The target is a SpoIIAA-like protein from Bauldia.

Target sequence: MITEIRNLPGRVLGFSLEGTVAAEDYREVLIPTTEAALKEGHKLRLLIVAGPDFKGYAPGAMWDDTAFGFRHFFDFERVAFVCDNEAYTAAVRTVGLLMPAMVRVFAVKDTDEATAWLAE

Starting minibinder sequence: HLSKKERRRTIEAGKIWAAAIGGNLEEIIELVADYIENDDDLDDEEREELEESLEELEEVFEAQQ

Modelled complex:
Amino acid sequence: MITEIRNLPGRVLGFSLEGTVAAEDYREVLIPTTEAALKEGHKLRLLIVAGPDFKGYAPGAMWDDTAFGFRHFFDFERVAFVCDNEAYTAAVRTVGLLMPAMVRVFAVKDTDEATAWLAE
Amino acid sequence: HLSKKERRRTIEAGKIWAAAIGGNLEEIIELVADYIENDDDLDDEEREELEESLEELEEVFEAQQ
């Protein structure tokens, strides 16, 4: 399940990953919200929170991820990934070296710091 | 106006990004290792950073198995 995080600074778009993330979460929440924000003509500052309730991804979720990734590869300027899982955070750090965006990883206790960094 | 090499890098980075969004750690490792091996346009600093980061990811992934 993907839930939009409300009450973020005006240029920050946030999502919480909860339980198992499936293809409909991308299609119904992530993609429409992201593309609506892009219509304002600004690159995005993205907050992704994968807290203790996050269990992983359903097999079908990957179909929409590839198209979304290619379509918006250059539309992000800052991405904060908030997660305590060592493997997912190591993966995001590695992928961040290949991104045109600035990518940072934060512990769950540091979510407010991540939000402040995105709002700079 | 991306060059041919920049377009190839963008395509491969996009595949790795998609695997990261999907949370497929093994696929990320495989795609990054292939990227390092087959992209002769990485400068030495870029290659070293990617290799070090990939080694950390591999270590953590194996520890979770």

Every structure described here, and every gain, loss or neutral effect, is a computational estimate rather than a measurement.

Ser53→Asn with Gln64→Glu, both in binder helix 3, is predicted to be worse than the starting design. Ser53 rests against target Thr94 and hydrogen-bonds to it through both side chain and backbone. Asn53 trades these contacts for a hydrogen bond to the backbone of target Arg93, while position 64 remains peripheral. A small hydroxyl probably fits here better than an amide. The starting design is retained.

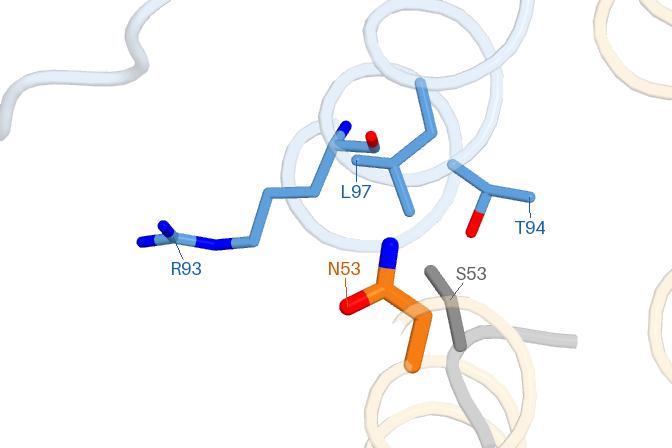
Ser53→Asn beside target Arg93, Thr94 and Leu97, with the old side chain in gray, the new one in orange and target residues in blue. In every panel, a dashed line is a polar contact in that particular model; the text follows the consensus of the predictions, so the two can differ.

As modelled, Gly14→Met in helix 1 with Glu49→Met and Val60→Ala in helix 3 is a gain for binding. Gly14 hardly reaches the target, whereas Met14 lies against its Phe70, Phe73 and Phe74. Position 49 still meets target Leu97, and position 60 target Glu86 and Ala87. Covering the aromatic patch with a flexible, nonpolar side chain is a plausible cause, although no change is isolated. All three are carried forward.

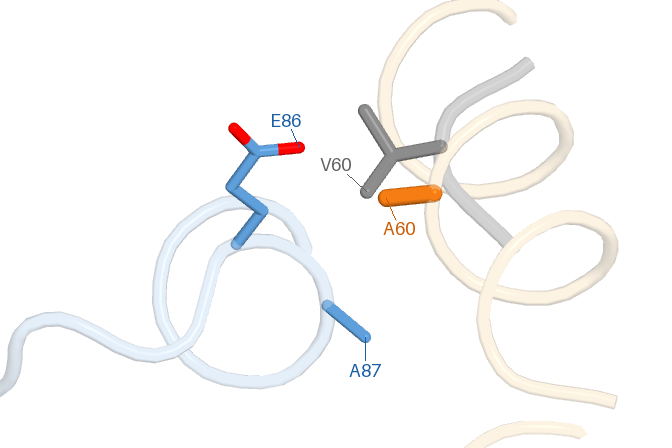
Val60→Ala beside target Glu86 and Ala87.

Relative to the best design so far, Trp17→Phe in helix 1 with Gln64→Ala greatly weakens the predicted association. Trp17 hydrogen-bonds to the backbone of target Gly69 and sits among Phe73, Phe76 and Met99, while binder Gln64 touches target Ala87. The mutant cannot be placed reliably on the target, so the contacts cannot show which change is responsible.

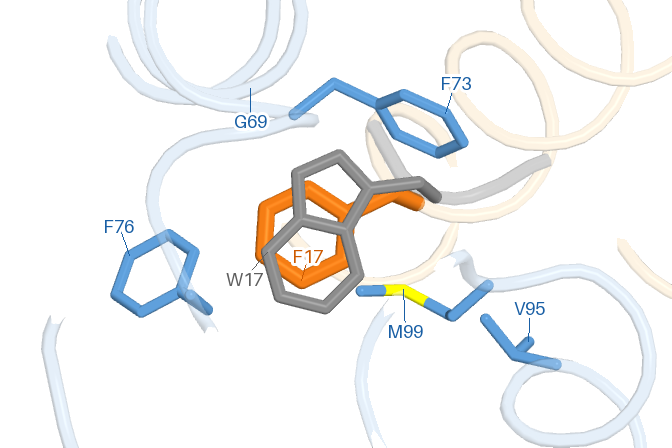
Trp17→Phe, overlaid on the earlier design's pose, near target Gly69, Phe73, Phe76 and Met99.

For Met14→Val with Trp17→Lys, the predicted call is far worse. Both original residues engage the target's phenylalanine-rich surface around Phe73, and no dependable binding mode emerges without them. Lysine would bring a charge into nonpolar surroundings, which is probably costly, and valine's shorter reach may add to the loss.

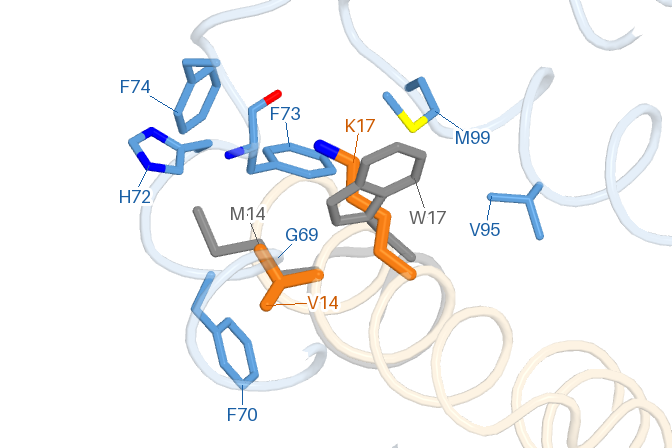
Trp17→Lys and Met14→Val, overlaid on the earlier design's pose, near target Phe70, Phe73, Phe74 and Met99.

By the computed estimate, Glu12→Gln with Lys15→Arg, both in helix 1, is a gain for binding. Position 12 has no persistent target contact in either form, and Arg15 leans on target Phe70 as lysine did. Nearby, binder Ala18 gains target Phe70 and binder Ile21 gains target Phe68, while binder Thr10 loses target Phe73. The changed residues' own contacts do not explain the improvement. Both changes are kept.

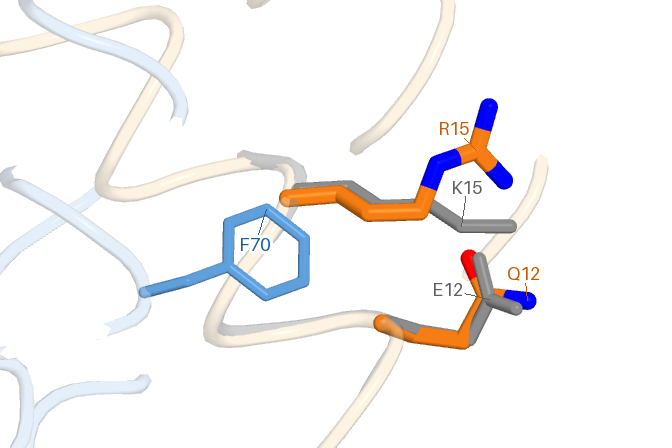
Lys15→Arg and Glu12→Gln, shown with target Phe70.

Against the best design so far, Met14→Thr, Ile16→Met and Ala20→Tyr in helix 1 leave the predicted association about the same. Ala20 touches only target Val95, whereas Tyr20 hydrogen-bonds to target Tyr57 and reaches Tyr88, Ala91 and Val92. Binder Met16 keeps isoleucine's partners, but Thr14 exchanges target Phe73 for Thr66, and binder Trp17 loses its bond to target Gly69. Gains and losses may cancel, and the mutant is not adopted.

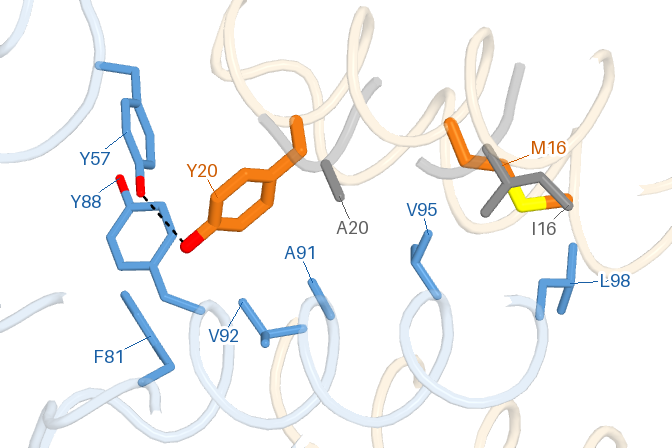
Ala20→Tyr and Ile16→Met among target Tyr57, Tyr88, Val95 and Leu98.

Ala18→His in helix 1 with Asn24→Val in the following loop is predicted to be far worse. Ala18 sits against target Thr66 and Phe70, and binder Asn24 against target Met62. The mutant has no trustworthy placement. A histidine ring may be too large for the space a methyl group occupies, although the loop change could also contribute.

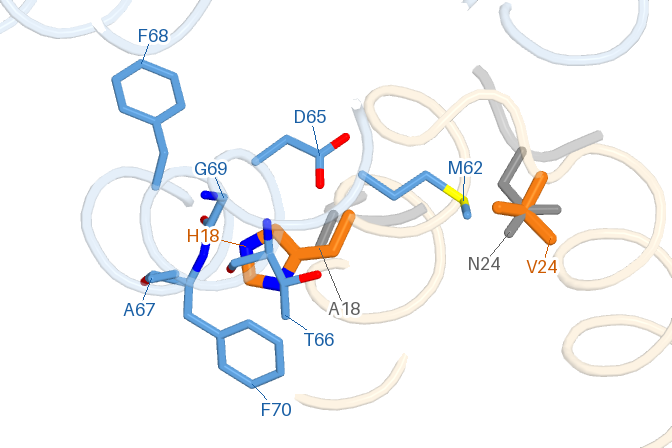
Ala18→His and Asn24→Val, overlaid on the earlier design's pose, near target Met62, Thr66 and Phe70.

In the model, Ile21→Tyr, Asn24→Val and Leu25→Ile, spanning the turn from helix 1 into helix 2, are a loss for binding. Tyr21 keeps isoleucine's contacts with target Tyr26, Asp65 and Phe68 and adds Leu30. Binder positions 24 and 25 keep their partners, while Ser53 loses a hydrogen bond to the backbone of target Thr94. The local contacts offer no clear reason for the decline.

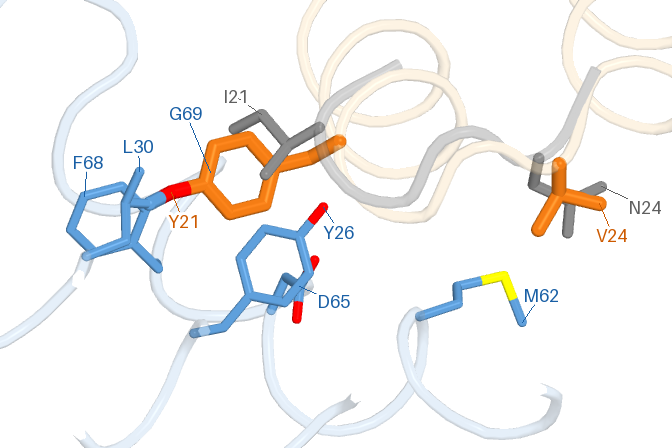
Ile21→Tyr and Asn24→Val near target Tyr26, Leu30, Met62 and Phe68.

Relative to the best design so far, Trp17→Phe with Glu27→Lys in helix 2 strengthens the predicted association. Phe17 cannot donate tryptophan's hydrogen bond but still nestles against target Gly69, Phe73, Phe76 and Met99, suggesting that aromatic packing matters more than the bond. Position 27 makes no lasting contact before or after, so the source of the gain is unclear. The earlier loss with Phe17 may reflect Gln64→Ala or the different sequence background. Phe17 and Lys27 are carried forward.

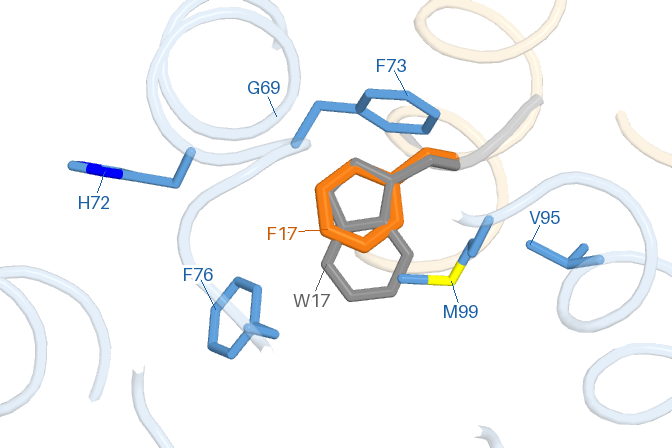
Trp17→Phe among target Gly69, Phe73, Phe76 and Met99.

For Met14→Tyr, Arg15→Ala and the loop change Gly23→Met, the predicted call is far worse. Tyr14 leaves target Phe70, Phe73 and Phe74 for Thr66, binder Ala15 gives up target Phe70, and binder Met23 only grazes target Tyr88. The binder's Phe17, Ala18 and Ile21 also shed contacts, which suggests that helix 1 has slipped from its seat on the aromatic patch.

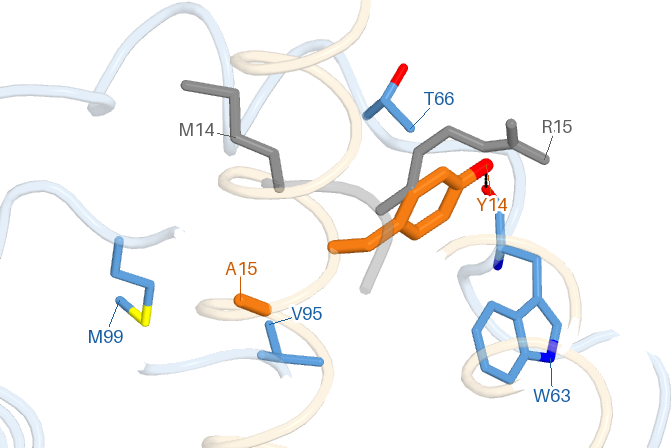
Met14→Tyr and Arg15→Ala, with the old binder overlaid on the new pose, near target Trp63, Thr66, Val95 and Met99.

As modelled, Ile21→Leu with Ile28→Val in helix 2 is a loss for binding. Leu21 retains the backbone hydrogen bond to target Tyr26 but no longer packs against that residue or target Phe68. Position 28 is marginal in both forms. Leucine and isoleucine are equal in size, so the branching of the side chain may matter at position 21.

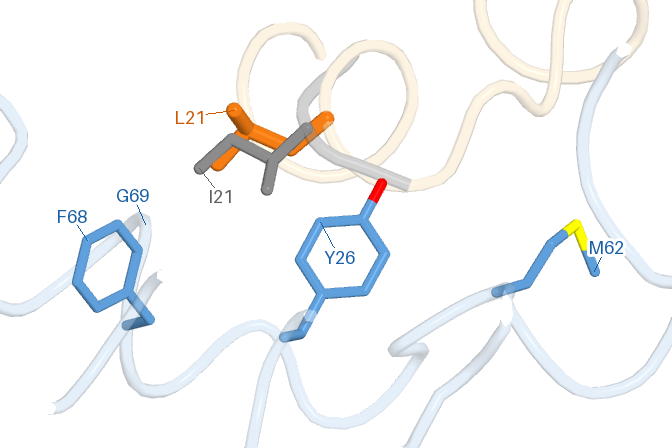
Ile21→Leu near target Tyr26, Met62 and Phe68.

Compared with the best design so far, Phe17→Leu, Ala20→Phe and Ser53→Trp sharply weaken the predicted association. The mutant removes the ring lying against target Phe73 and Phe76, enlarges the residue facing target Val95, and replaces the hydroxyl bonded to target Thr94. No reliable complex results. Because tyrosine was tolerated at position 20, the changes at 17 and 53 are the likelier causes.

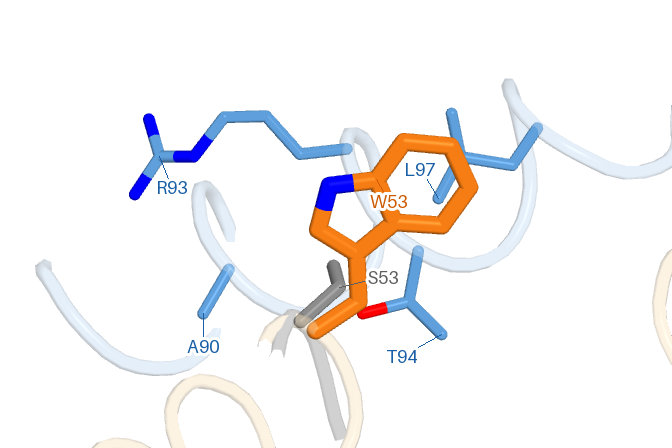
Ser53→Trp, overlaid on the earlier design's pose, near target Ala90, Arg93, Thr94 and Leu97.

Arg15→Tyr, Ala18→Gly and Ile21→Ala, all in helix 1, are together predicted to be far worse. Position 15 moves from target Phe70 to Thr66, and binder Gly18 loses alanine's packing against both. Ala21 keeps only its backbone hydrogen bond to target Tyr26. The two truncations remove nonpolar surface, and glycine may also destabilize the helix.

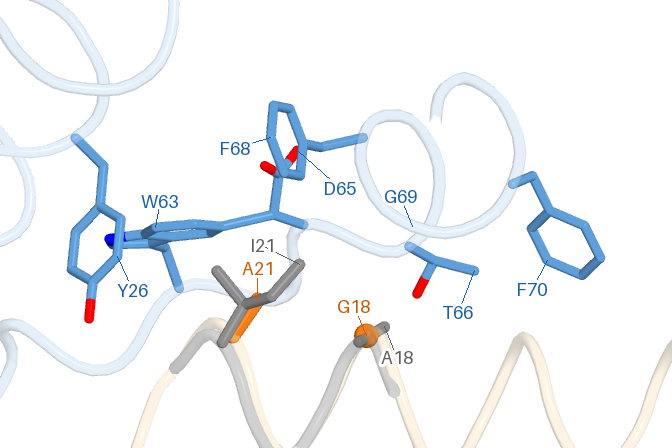
Ile21→Ala and Ala18→Gly near target Tyr26, Thr66, Phe68 and Phe70.

By the computed estimate, Ala13→Arg in helix 1 with Gly23→Met is a gain for binding. Position 13 switches from target Phe73 to Met99. Where glycine only skimmed the surface, Met23 reaches target Phe54, Phe81 and Tyr88. Binder Phe17 adds target Val79, Met102 and Val103, although binder Ile21 loses packing against target Tyr26 and Phe68. The pattern suggests deeper seating in a hydrophobic groove, but neither change can take sole credit. Both are kept.

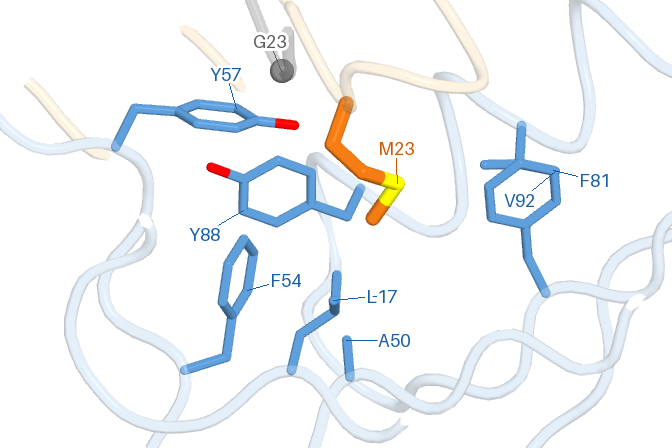
Gly23→Met among target Phe54, Tyr57, Phe81 and Tyr88.

Relative to the best design so far, Arg13→Ala with Ser53→Pro greatly weakens the predicted association. Ala13 makes only glancing contact with arginine's partner, target Met99. Pro53 abandons the hydrogen bond and packing with target Thr94 and touches Leu97 instead. Earlier designs accommodated Ala13, so much of the loss may come from proline, which lacks a hydroxyl and tends to distort helices.

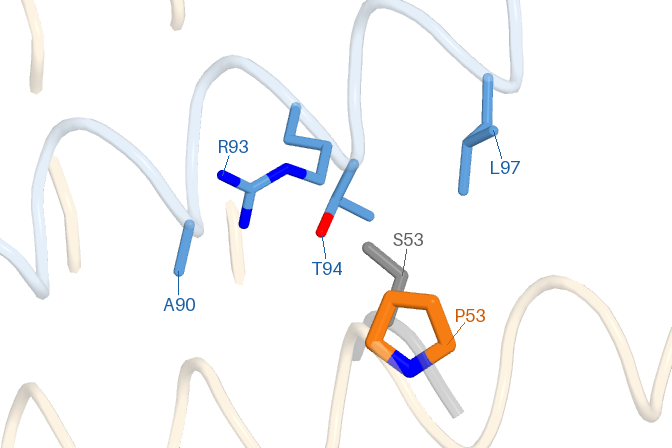
Ser53→Pro beside target Arg93, Thr94 and Leu97.

For Arg13→Leu with Ile21→Lys, the predicted call is far worse. Lys21 forms a salt bridge with target Asp65 but forfeits the backbone bond to target Tyr26 and packing against Phe76 and Val79. Binder position 13 shifts from target Met99 to Leu98, and the binder's Met14 and Arg15 lose aromatic partners. The new charge pair apparently cannot repay the lost nonpolar contact.

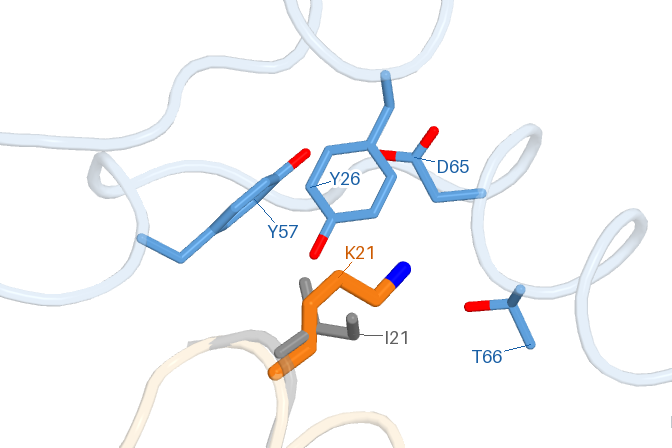
Ile21→Lys, with the old binder overlaid on the new pose, near target Tyr26, Tyr57 and Asp65.

In the model, Met14→Pro, Gly22→Ala and Met23→Gly, in helix 1 and its adjoining loop, are roughly neutral for binding. Pro14 keeps target Phe70 and Phe73 but not Phe74, and binder Gly23 gives up methionine's aromatic pocket. In return, Ala22 meets target Met62, binder Ile21 regains packing with target Tyr26, and binder Arg13 trades target Met99 for Phe73 and Leu98. These contacts may compensate, so Met23 does not appear indispensable. The mutant is not adopted.

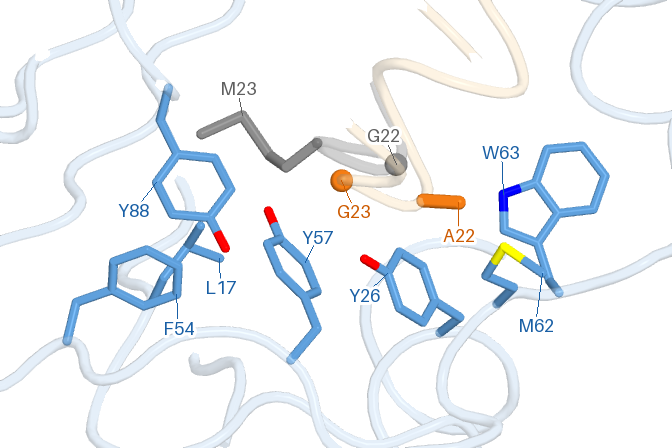
Met23→Gly and Gly22→Ala near target Tyr26, Phe54, Met62 and Tyr88.

Against the best design so far, Thr10→Trp in helix 1 with Leu50→Trp in helix 3 severely weakens the predicted association. Trp10 reaches target Phe73, where threonine only brushed Phe74, and binder Trp50 adds target Thr94 to Leu97 and Leu98. However, the binder's Arg13 and Phe17 lose target Met99 and Gly69 respectively, and its Glu56 loses a salt bridge to target Arg93. The bulky rings may prop the surfaces apart.

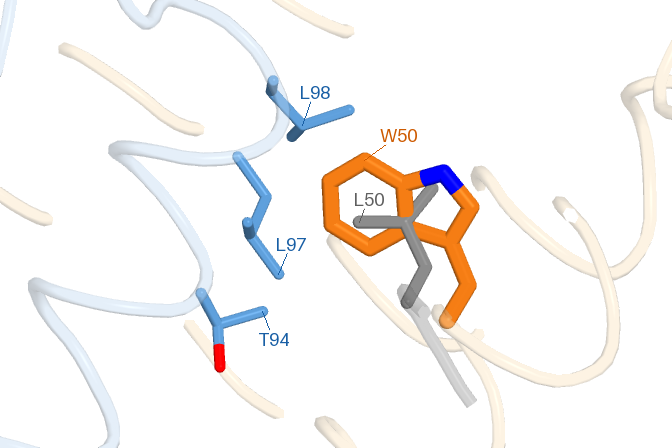
Leu50→Trp beside target Thr94, Leu97 and Leu98.

Met49→Asp with Ser53→Asp, both in helix 3, is predicted to be far worse. Position 49 scarcely reaches target Leu97 in either form. Asp53 lies against target Thr94 and Leu97 without serine's hydrogen bond. Placing carboxylates beside this largely nonpolar surface probably carries a desolvation cost that nothing offsets.

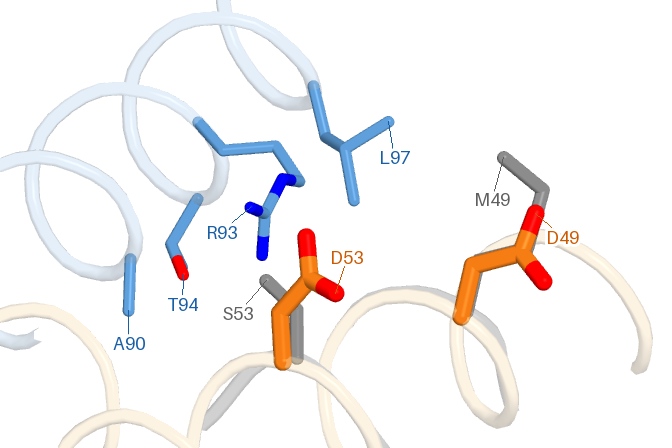
Ser53→Asp and Met49→Asp near target Arg93, Thr94 and Leu97.

The best design overall carries Glu12→Gln, Ala13→Arg, Gly14→Met, Lys15→Arg, Trp17→Phe, Gly23→Met, Glu27→Lys, Glu49→Met and Val60→Ala. It is predicted to bind far better than the starting design, and its interface is modelled with confidence.

Final sequence: HLSKKERRRTIQRMRIFAAAIGMNLEKIIELVADYIENDDDLDDEEREMLEESLEELEEAFEAQQ

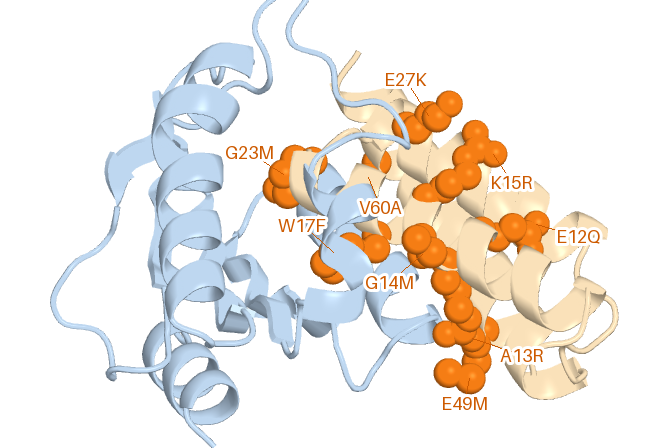
The final complex, with the target in pale blue, the binder in pale orange and side chains that differ from the start as orange spheres.

The predictions favor a binder whose first helix fills the target's hydrophobic, aromatic-rich groove. At its center is an aromatic residue at position 17, where phenylalanine suffices to reach target Phe73, Phe76, Val79 and Met99. Around it, the favored binder residues are alanine at 18, isoleucine at 21 with its backbone bonded to target Tyr26, and long arginine side chains at 13 and 15 against target Met99 and Phe70. Methionines at 14 and 23 cover aromatic patches, although both can be replaced without clear loss in some combinations.

Along the target helix spanning Glu86 to Leu98, the favored design presents aliphatic residues such as Leu25, Leu50, Leu57 and Ala60, with polar links from binder Ser53 to target Thr94, binder Glu56 to target Arg93, and binder Gln64 to the adjacent target Asn85. Every mutant that replaces binder Ser53 or Ile21 fares worse. The predictions also argue against charges at 17, 21 or 53, histidine or glycine at 18, and paired tryptophans at 10 and 50. Because every mutant combines changes, these preferences remain inferences, but together they favor close nonpolar fit over added bulk.